Scientist: What surface does this minibinder cover? Its target is an S-layer homology domain-containing protein from the Bacillus cereus group.

Target sequence: YGDGKYGPDDILTREQMAQVLTNAFKFKGTKTTKFADVDKNSWAYGAISALEENGVTIGTGGNMYSPQMHVTREAYSQFLYNSINVVEKKKPETKP

Starting binder: MKYSSKEIIDMISMAAEYLYKKETKDEELIQLSADLVDYLNNGDLSDEEVDEIVEKIREIIAQ

Computed backbone of the complex, before any changes:
């Protein structure tokens, strides 16, 4: 066969990236999402909801997450930066 | 090229996990993994360039 693979396994979509980041950074969520284009039955719903709840993503505009969109290198870098910052903010508080 | 697309995605995942574990914004690692993401989308790198990037990431995360 000429393609050697099925479907989009050769690309990285935003829903795949959500799972990568959630697993790597141990994000948790309550499965709430504002995004109109994320189906509650989606395999990635929990991961996308976790990113949203933890402030890692604001979506692509218009109350959309765009789960099937390819992740650009710029978006990937921003996802990483936001994830690291979120983890840093969850360190033990310093009392005044 | 030595690495499949799955192995490239696995390397991206390992880089992310390393950044989490070390609590670091290692700019070289971030940019190298971003280059792999860009390759998956556009294929703008030669096989040799991809292999070199993967090897560099493996060296960094082995520390």
């Amino acid at each position: 066969y000429g393609d050697g693979k099925y479907g989009p396994d050769d690309i990285l979509t935003r829903e795949q990236m959500a799972q990568v980041l959630t697993n790597a950074f141990k994000f948790k969520g309550t499965k709430t999402t504002k995004f109109a284009d994320v189906d509650k039955n989606s395999w990635a719903y929990g991961a996308i909801s976790a990113l949203e709840e933890n402030g890692v993503t604001i979506g692509t505009g218009g109350n959309m997450y765009s789960p099937q969109m390819h992740v650009t290198r710029e978006a990937y870098s921003q996802f990483l930066y936001n994830s690291i910052n979120v983890v840093e903010k969850k360190k033990p508080e310093t009392k005044p | 090229m030595k690495y499949s697309s799955k192995e490239i995605i696995d390397m991206i995942s390992m880089a992310a996990e390393y950044l989490y574990k070390k609590e670091t914004k290692d700019e070289e690692l971030i940019q190298l993994s971003a280059d792999l993401v860009d390759y998956l989308n556009n294929g703008d790198l030669s096989d040799e360039e991809v292999d070199e990037i993967v090897e560099k990431i493996r060296e960094i995360i082995a520390q």

Colleague: A mostly helical face, with hydrophobic side chains bordered by charges and loops. The binder's first two helices lie against it. All structures and effects here are computed, not measured.

Scientist: Call the best design so far the template, and take residues as the binder's unless assigned to the target. Judge I12V+D35W: does binding drop?

Colleague: Yes, it is predicted to drop. V12 in helix 1 still meets target Y76, but W35 in helix 2 merely rests against target R73, where aspartate forms a salt bridge. Q31 also loses its hydrogen bond to that arginine. Losing these polar partners may explain the decline, though neither mutation is isolated.

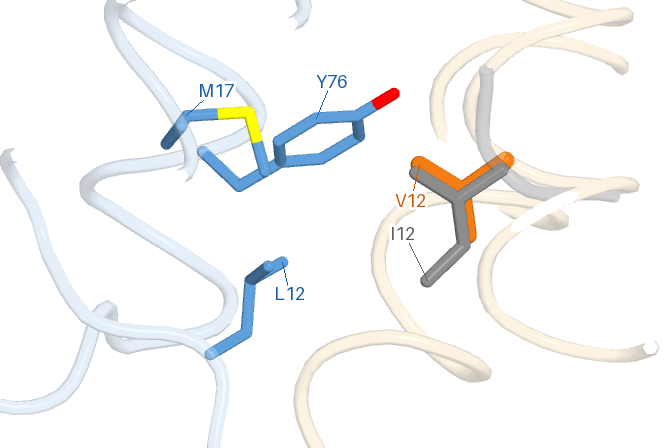
I12V near target L12, M17 and Y76, with the old side chain gray, the new orange and target residues blue. In every panel, a dashed line is a polar contact in that particular model; only those that persist from model to model count as bonds in the text.

Scientist: Does I9L+I30L favour binding or disfavour it?

Colleague: The prediction strongly disfavours it. Position 9 only grazes the target either way. L30 keeps target L80 and adds target S77, while Q31 loses its bond to target R73. Leucine's different branching may disturb how helix 2 sits, but the contacts hardly explain so large a loss.

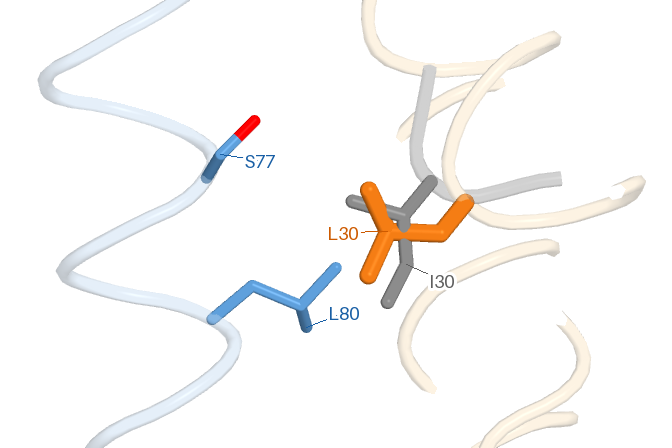
I30L beside target S77 and L80.

Scientist: Does Y20W+E23W reduce the binder's hold?

Colleague: Yes, the predicted hold is greatly reduced. In the template, Y20 on helix 1 nestles against target A24, F25, K26 and V87, and loop residue E23 pairs with target K91. The variant cannot be placed reliably, perhaps because two tryptophans are too bulky here.

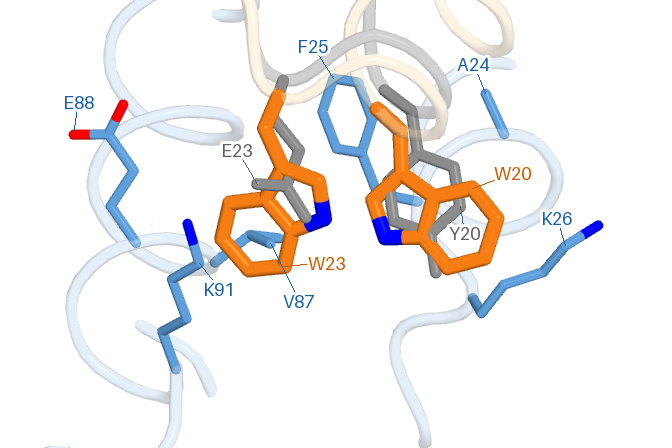
Y20W+E23W with target A24, F25, K26, V87, E88 and K91.

Scientist: Rate D26K as positive, negative or null for affinity.

Colleague: Null, by prediction. At the start of helix 2, aspartate has no lasting contact, and lysine only brushes target I84 and E88. Neighbouring K25 leaves target Y81 and I84, and E23 approaches the like-charged target E88, possibly cancelling any benefit.

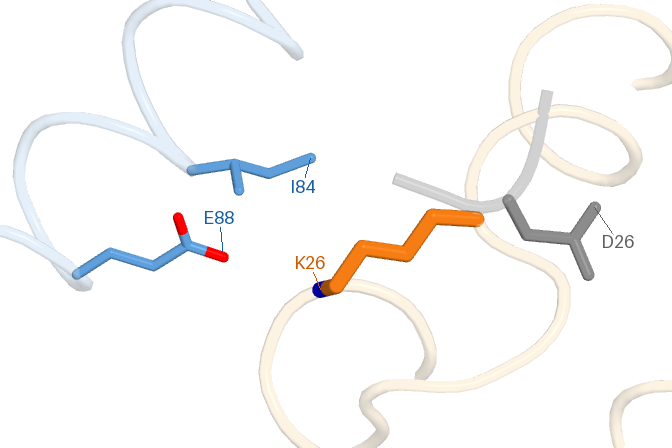
D26K near target I84 and E88.

Scientist: Suppose E17S+E23D+A34V+L40I were present. Would this be a poorer binder?

Colleague: No, it is modelled as about equal. I40 gains packing on target I11 and L12, and V34 trades target Y76 for target S77. Shorter S17 withdraws from target A24, and D23 gives up the salt bridge to sit near acidic target E88. Gains and losses may balance.

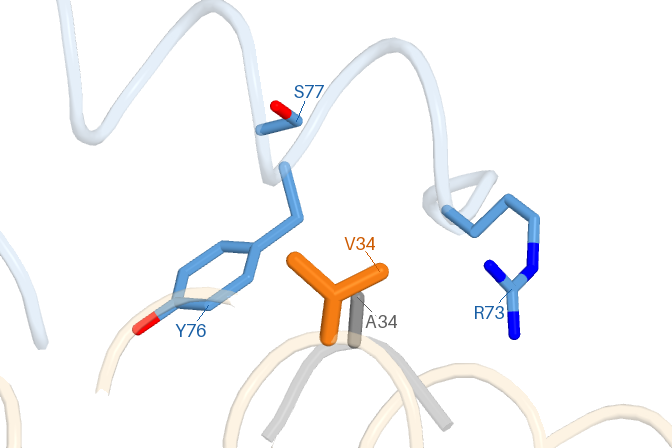
A34V among target R73, Y76 and S77.

Scientist: Judge E17R+A34V+V37I+D38M: does binding drop?

Colleague: Yes, predicted binding drops sharply. I37 reaches beyond target Y76 to the target's L12, M17 and V71, and M38 adds target T72. However, R17 sits near the positive target K26, and S33 loses its hydrogen bond to target Y76. Extra packing seemingly cannot make up for poorer polar matching.

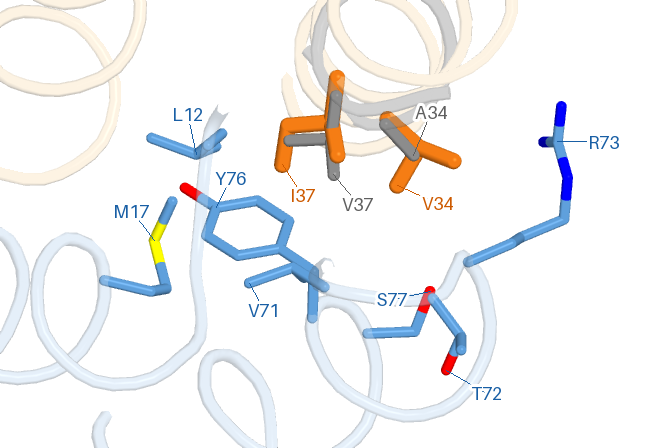
V37I+A34V with target L12, M17, V71, R73 and Y76.

Scientist: Does S5H+L40R favour binding or disfavour it?

Colleague: Neither, the prediction suggests. H5 moves serine's hydrogen bond from target D10 to the backbone of target D9, and R40 forms a salt bridge with target D10. That gain may be offset by lost hydrogen bonds to target Y76 and V71.

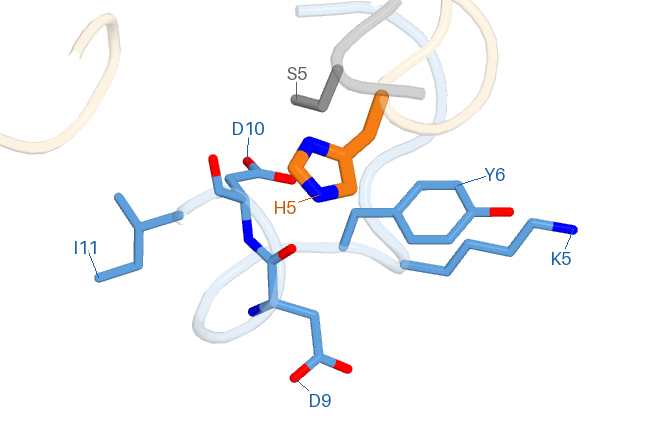
S5H beside target D9, D10 and I11.

Scientist: Does D10E+T24I+D51A+I61L loosen the hold?

Colleague: No, the computed hold is about the same. Loop position 24 only skims target I84 before and after. The others, in helices 1 and 3, make no persistent contact, which probably explains the indifference.

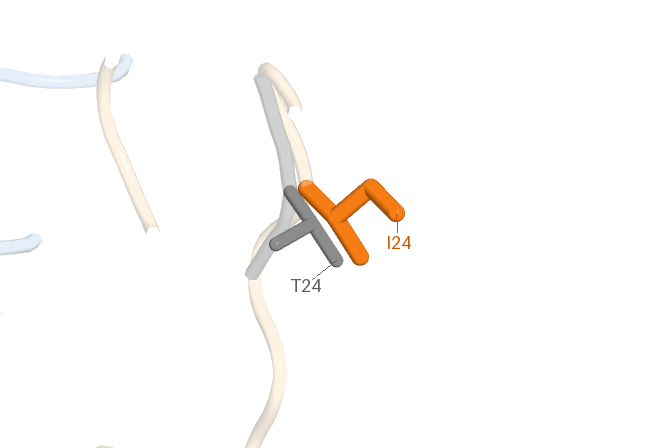
T24I, with no target residue close enough to draw.

Scientist: Rate A16V for affinity.

Colleague: Most likely null, as modelled. Alanine in helix 1 scarcely reaches the target, whereas valine fits against target V20, F25, Y76 and L80. This hydrophobic patch accepts the larger group, but the contacts do not explain why it brings no gain.

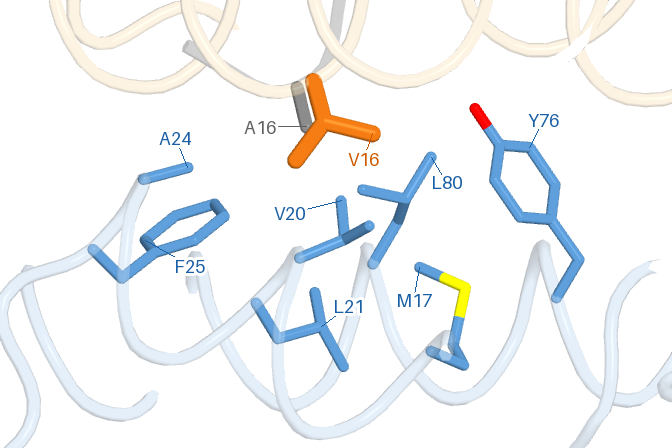
A16V among target V20, F25, Y76 and L80.

Scientist: Suppose N41S were present. Would binding be poorer?

Colleague: No, it is expected to be about as good. Serine, late in helix 2, keeps asparagine's hydrogen bond to the backbone of target V71, so either polar side chain may serve. Elsewhere, some contacts with target Y76 go, while packing on target L12 and S77 appears.

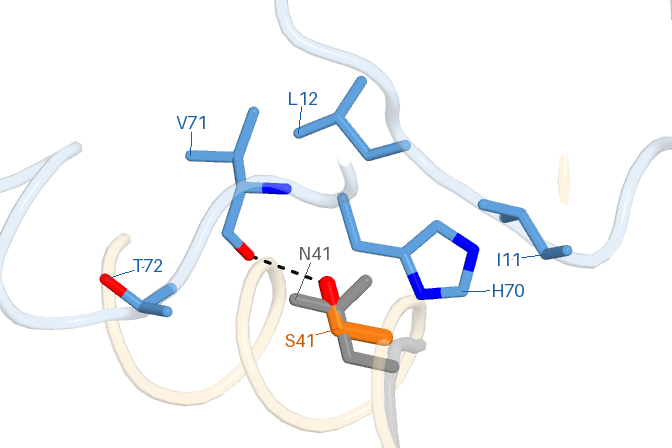
N41S near target H70, V71 and T72.

Scientist: Judge S13A: does binding drop?

Colleague: No, predicted binding holds steady. Removing the hydroxyl turns a glancing helix 1 contact with target V20 into hydrophobic packing, while S5 loses its bond to target D10. The starting design remains the template.

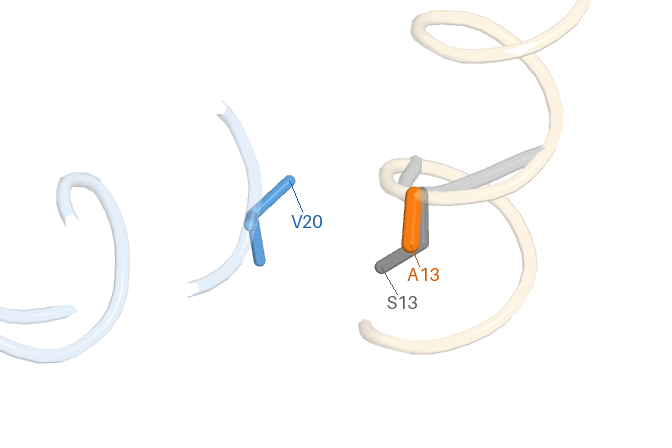
S13A beside target V20.

Scientist: Does S33T favour binding or disfavour it?

Colleague: It favours predicted binding, and joins the template. Both residues hydrogen-bond to target Y76 and lie against it, so no new contact explains the gain, and S5 even loses its bond to target D10. Threonine's extra methyl may improve the fit or steady the hydroxyl in mid-helix 2.

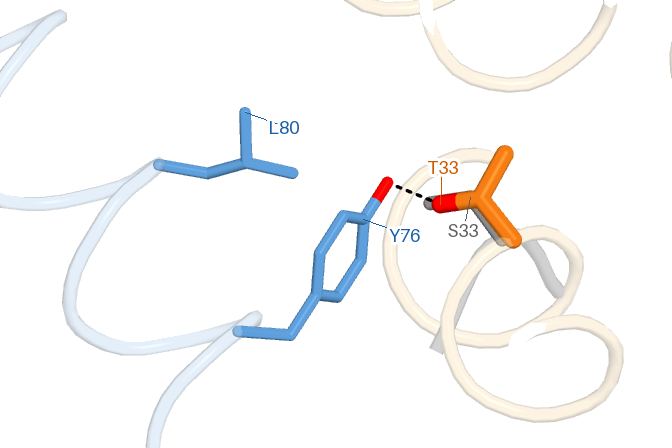
S33T with target Y76 and L80.

Scientist: Does D26K+V37N+G43R+K56R reduce that template's hold?

Colleague: No, the modelled hold becomes firmer, and all four carry forward. N37 keeps valine's packing on target Y76, and its amide adds a hydrogen bond to the backbone of target V71. Binder K26 lies along target I84 and pairs with target E88, as K25 sheds contacts. Loop residue R43 grazes target D10, and R56 stays clear. D26K alone is neutral in an earlier round, making N37 a plausible but unproven contributor.

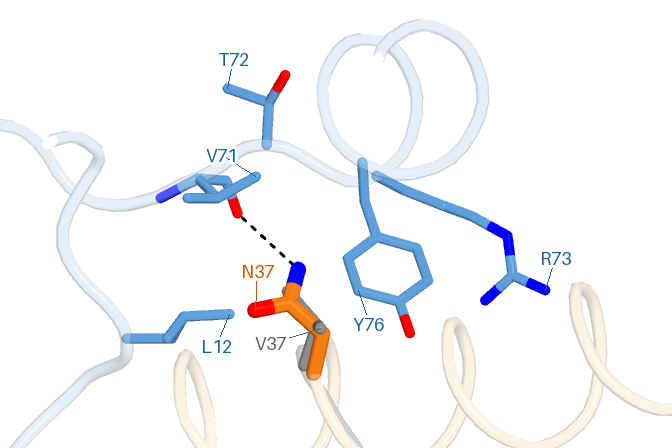
V37N near target L12, V71 and Y76.

Scientist: Rate S13G+E23M+K26S+N37V for affinity.

Colleague: Strongly negative, by prediction. V37 cannot bond to the target backbone, and S26 abandons target I84 and E88. Glycine may also destabilise helix 1. M23 gains packing on target V87 and E88, but its own effect is hidden among the others.

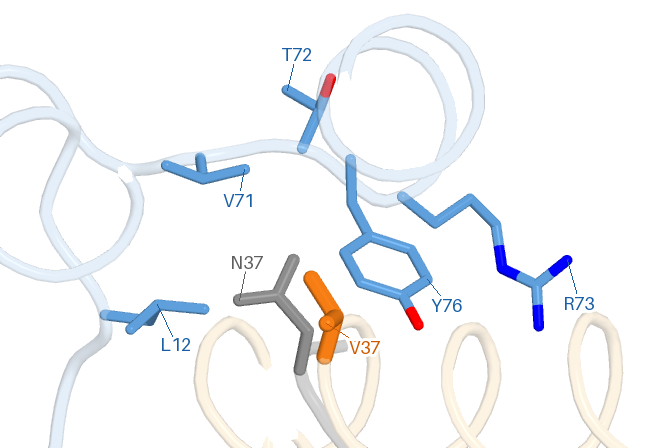
N37V near target L12, V71 and Y76.

Scientist: Suppose A16S+E27L+A34G+L40I were present. Would the binder be poorer?

Colleague: Yes, far poorer in the prediction, with no dependable bound structure. The template's A34 sits against target R73 and Y76, so glycine could remove packing and loosen helix 2. S16 would bring a hydroxyl to a hydrophobic patch. Neither can be blamed separately.

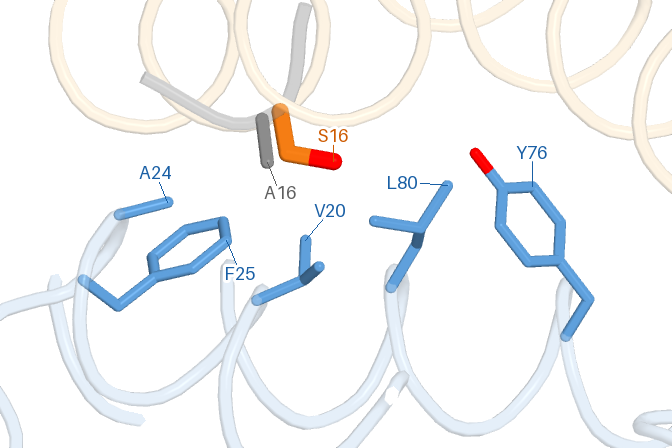
A16S among target V20, A24, F25, Y76 and L80.

Scientist: Judge I9M: does binding drop?

Colleague: No, computed binding stays level. Isoleucine in helix 1 contacts target L12, and the longer methionine also reaches target D10 and I11. The cost of ordering a flexible side chain may offset that reach.

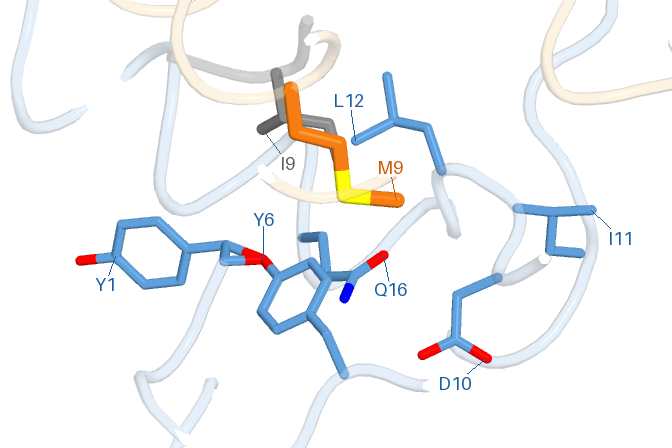
I9M beside target D10, I11 and L12.

Scientist: Does E23M+D44N favour binding or disfavour it?

Colleague: It favours binding, as modelled, and both enter the template. Glutamate sits near the like-charged target E88, whereas methionine removes that charge and settles on target I84 and V87. Loop position 44 has no stable contact either way, so M23 is the likelier cause. Its earlier poor showing may reflect the accompanying mutations.

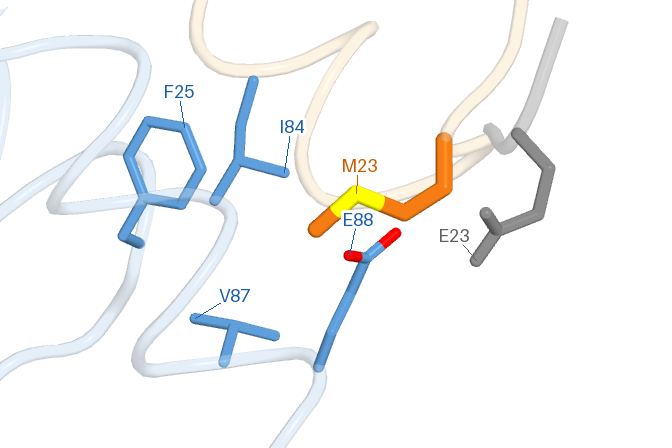
E23M with target F25, I84, V87 and E88.

Scientist: Does L19V+I30S weaken the hold?

Colleague: Yes, the predicted hold is much weaker. V19 in helix 1 gains packing on target F25 and I84, but small, polar S30 cannot replace isoleucine against target L80 and Y81. Hydrogen bonds to target Y81 and R73 also disappear. Uncovering that hydrophobic patch is a likely cause.

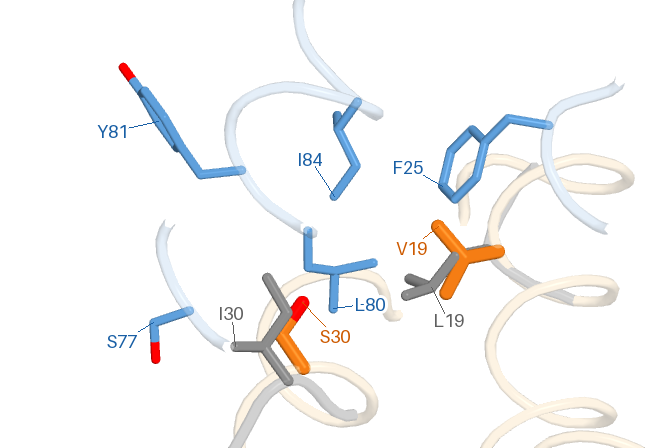
I30S+L19V with target F25, L80, Y81 and I84.

Scientist: Rate I12M+I30A+Q31A+N41D for affinity.

Colleague: Very negative, by prediction, and no trustworthy placement emerges. The alanines would shrink I30's packing and remove Q31's bond to target R73. Unlike asparagine, D41 cannot donate a side-chain hydrogen bond, which may matter at target V71, and M12 may fit target Y76 differently. The template stays.

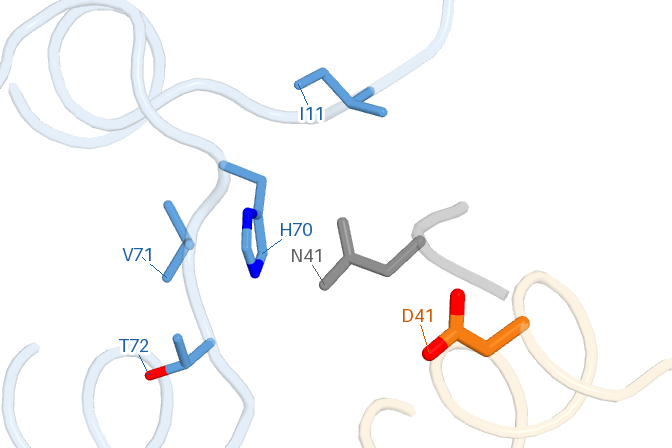
N41D, laid onto the earlier design's pose, near target I11, H70, V71 and T72.

Scientist: Which design is best overall?

Colleague: The one carrying E23M+D26K+S33T+V37N+G43R+D44N+K56R, predicted to bind far better than the start, with a confidently modelled interface.

Final binder: MKYSSKEIIDMISMAAEYLYKKMTKKEELIQLTADLNDYLNNRNLSDEEVDEIVERIREIIAQ

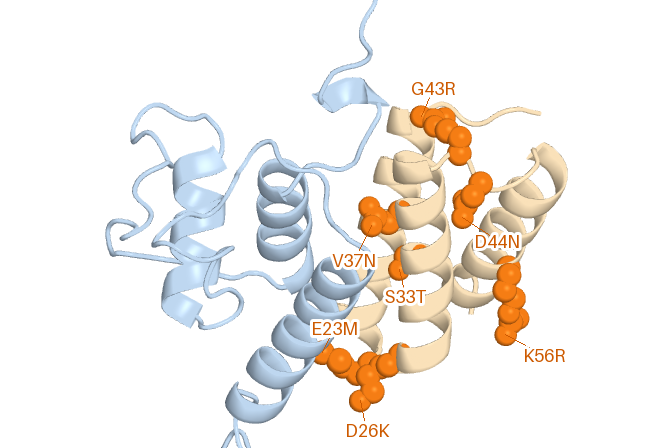
The final complex, with the target pale blue, the binder pale orange and side chains differing from the start as orange spheres.

Scientist: What does this target want from a binder?

Colleague: The predictions favour a closely fitted hydrophobic centre with matched polar edges. Helix 2 carries most of it: isoleucine at 30 against target L80 and Y81, threonine at 33 and alanine at 34 against target Y76, and hydrogen-bonding side chains at 37 and 41 for the backbone of target V71. Q31, D35 and D38 give target R73 polar and acidic partners. Elsewhere, they favour Y20 against target F25, uncharged M23 on target I84 and V87, and lysine at 26 opposite target E88.

Judging mostly from combined mutations, avoid shrinking or reshaping I30, stripping partners from target R73, putting glycine in the helices, or placing tryptophans at both 20 and 23. Extra contact alone often leaves predicted affinity unchanged.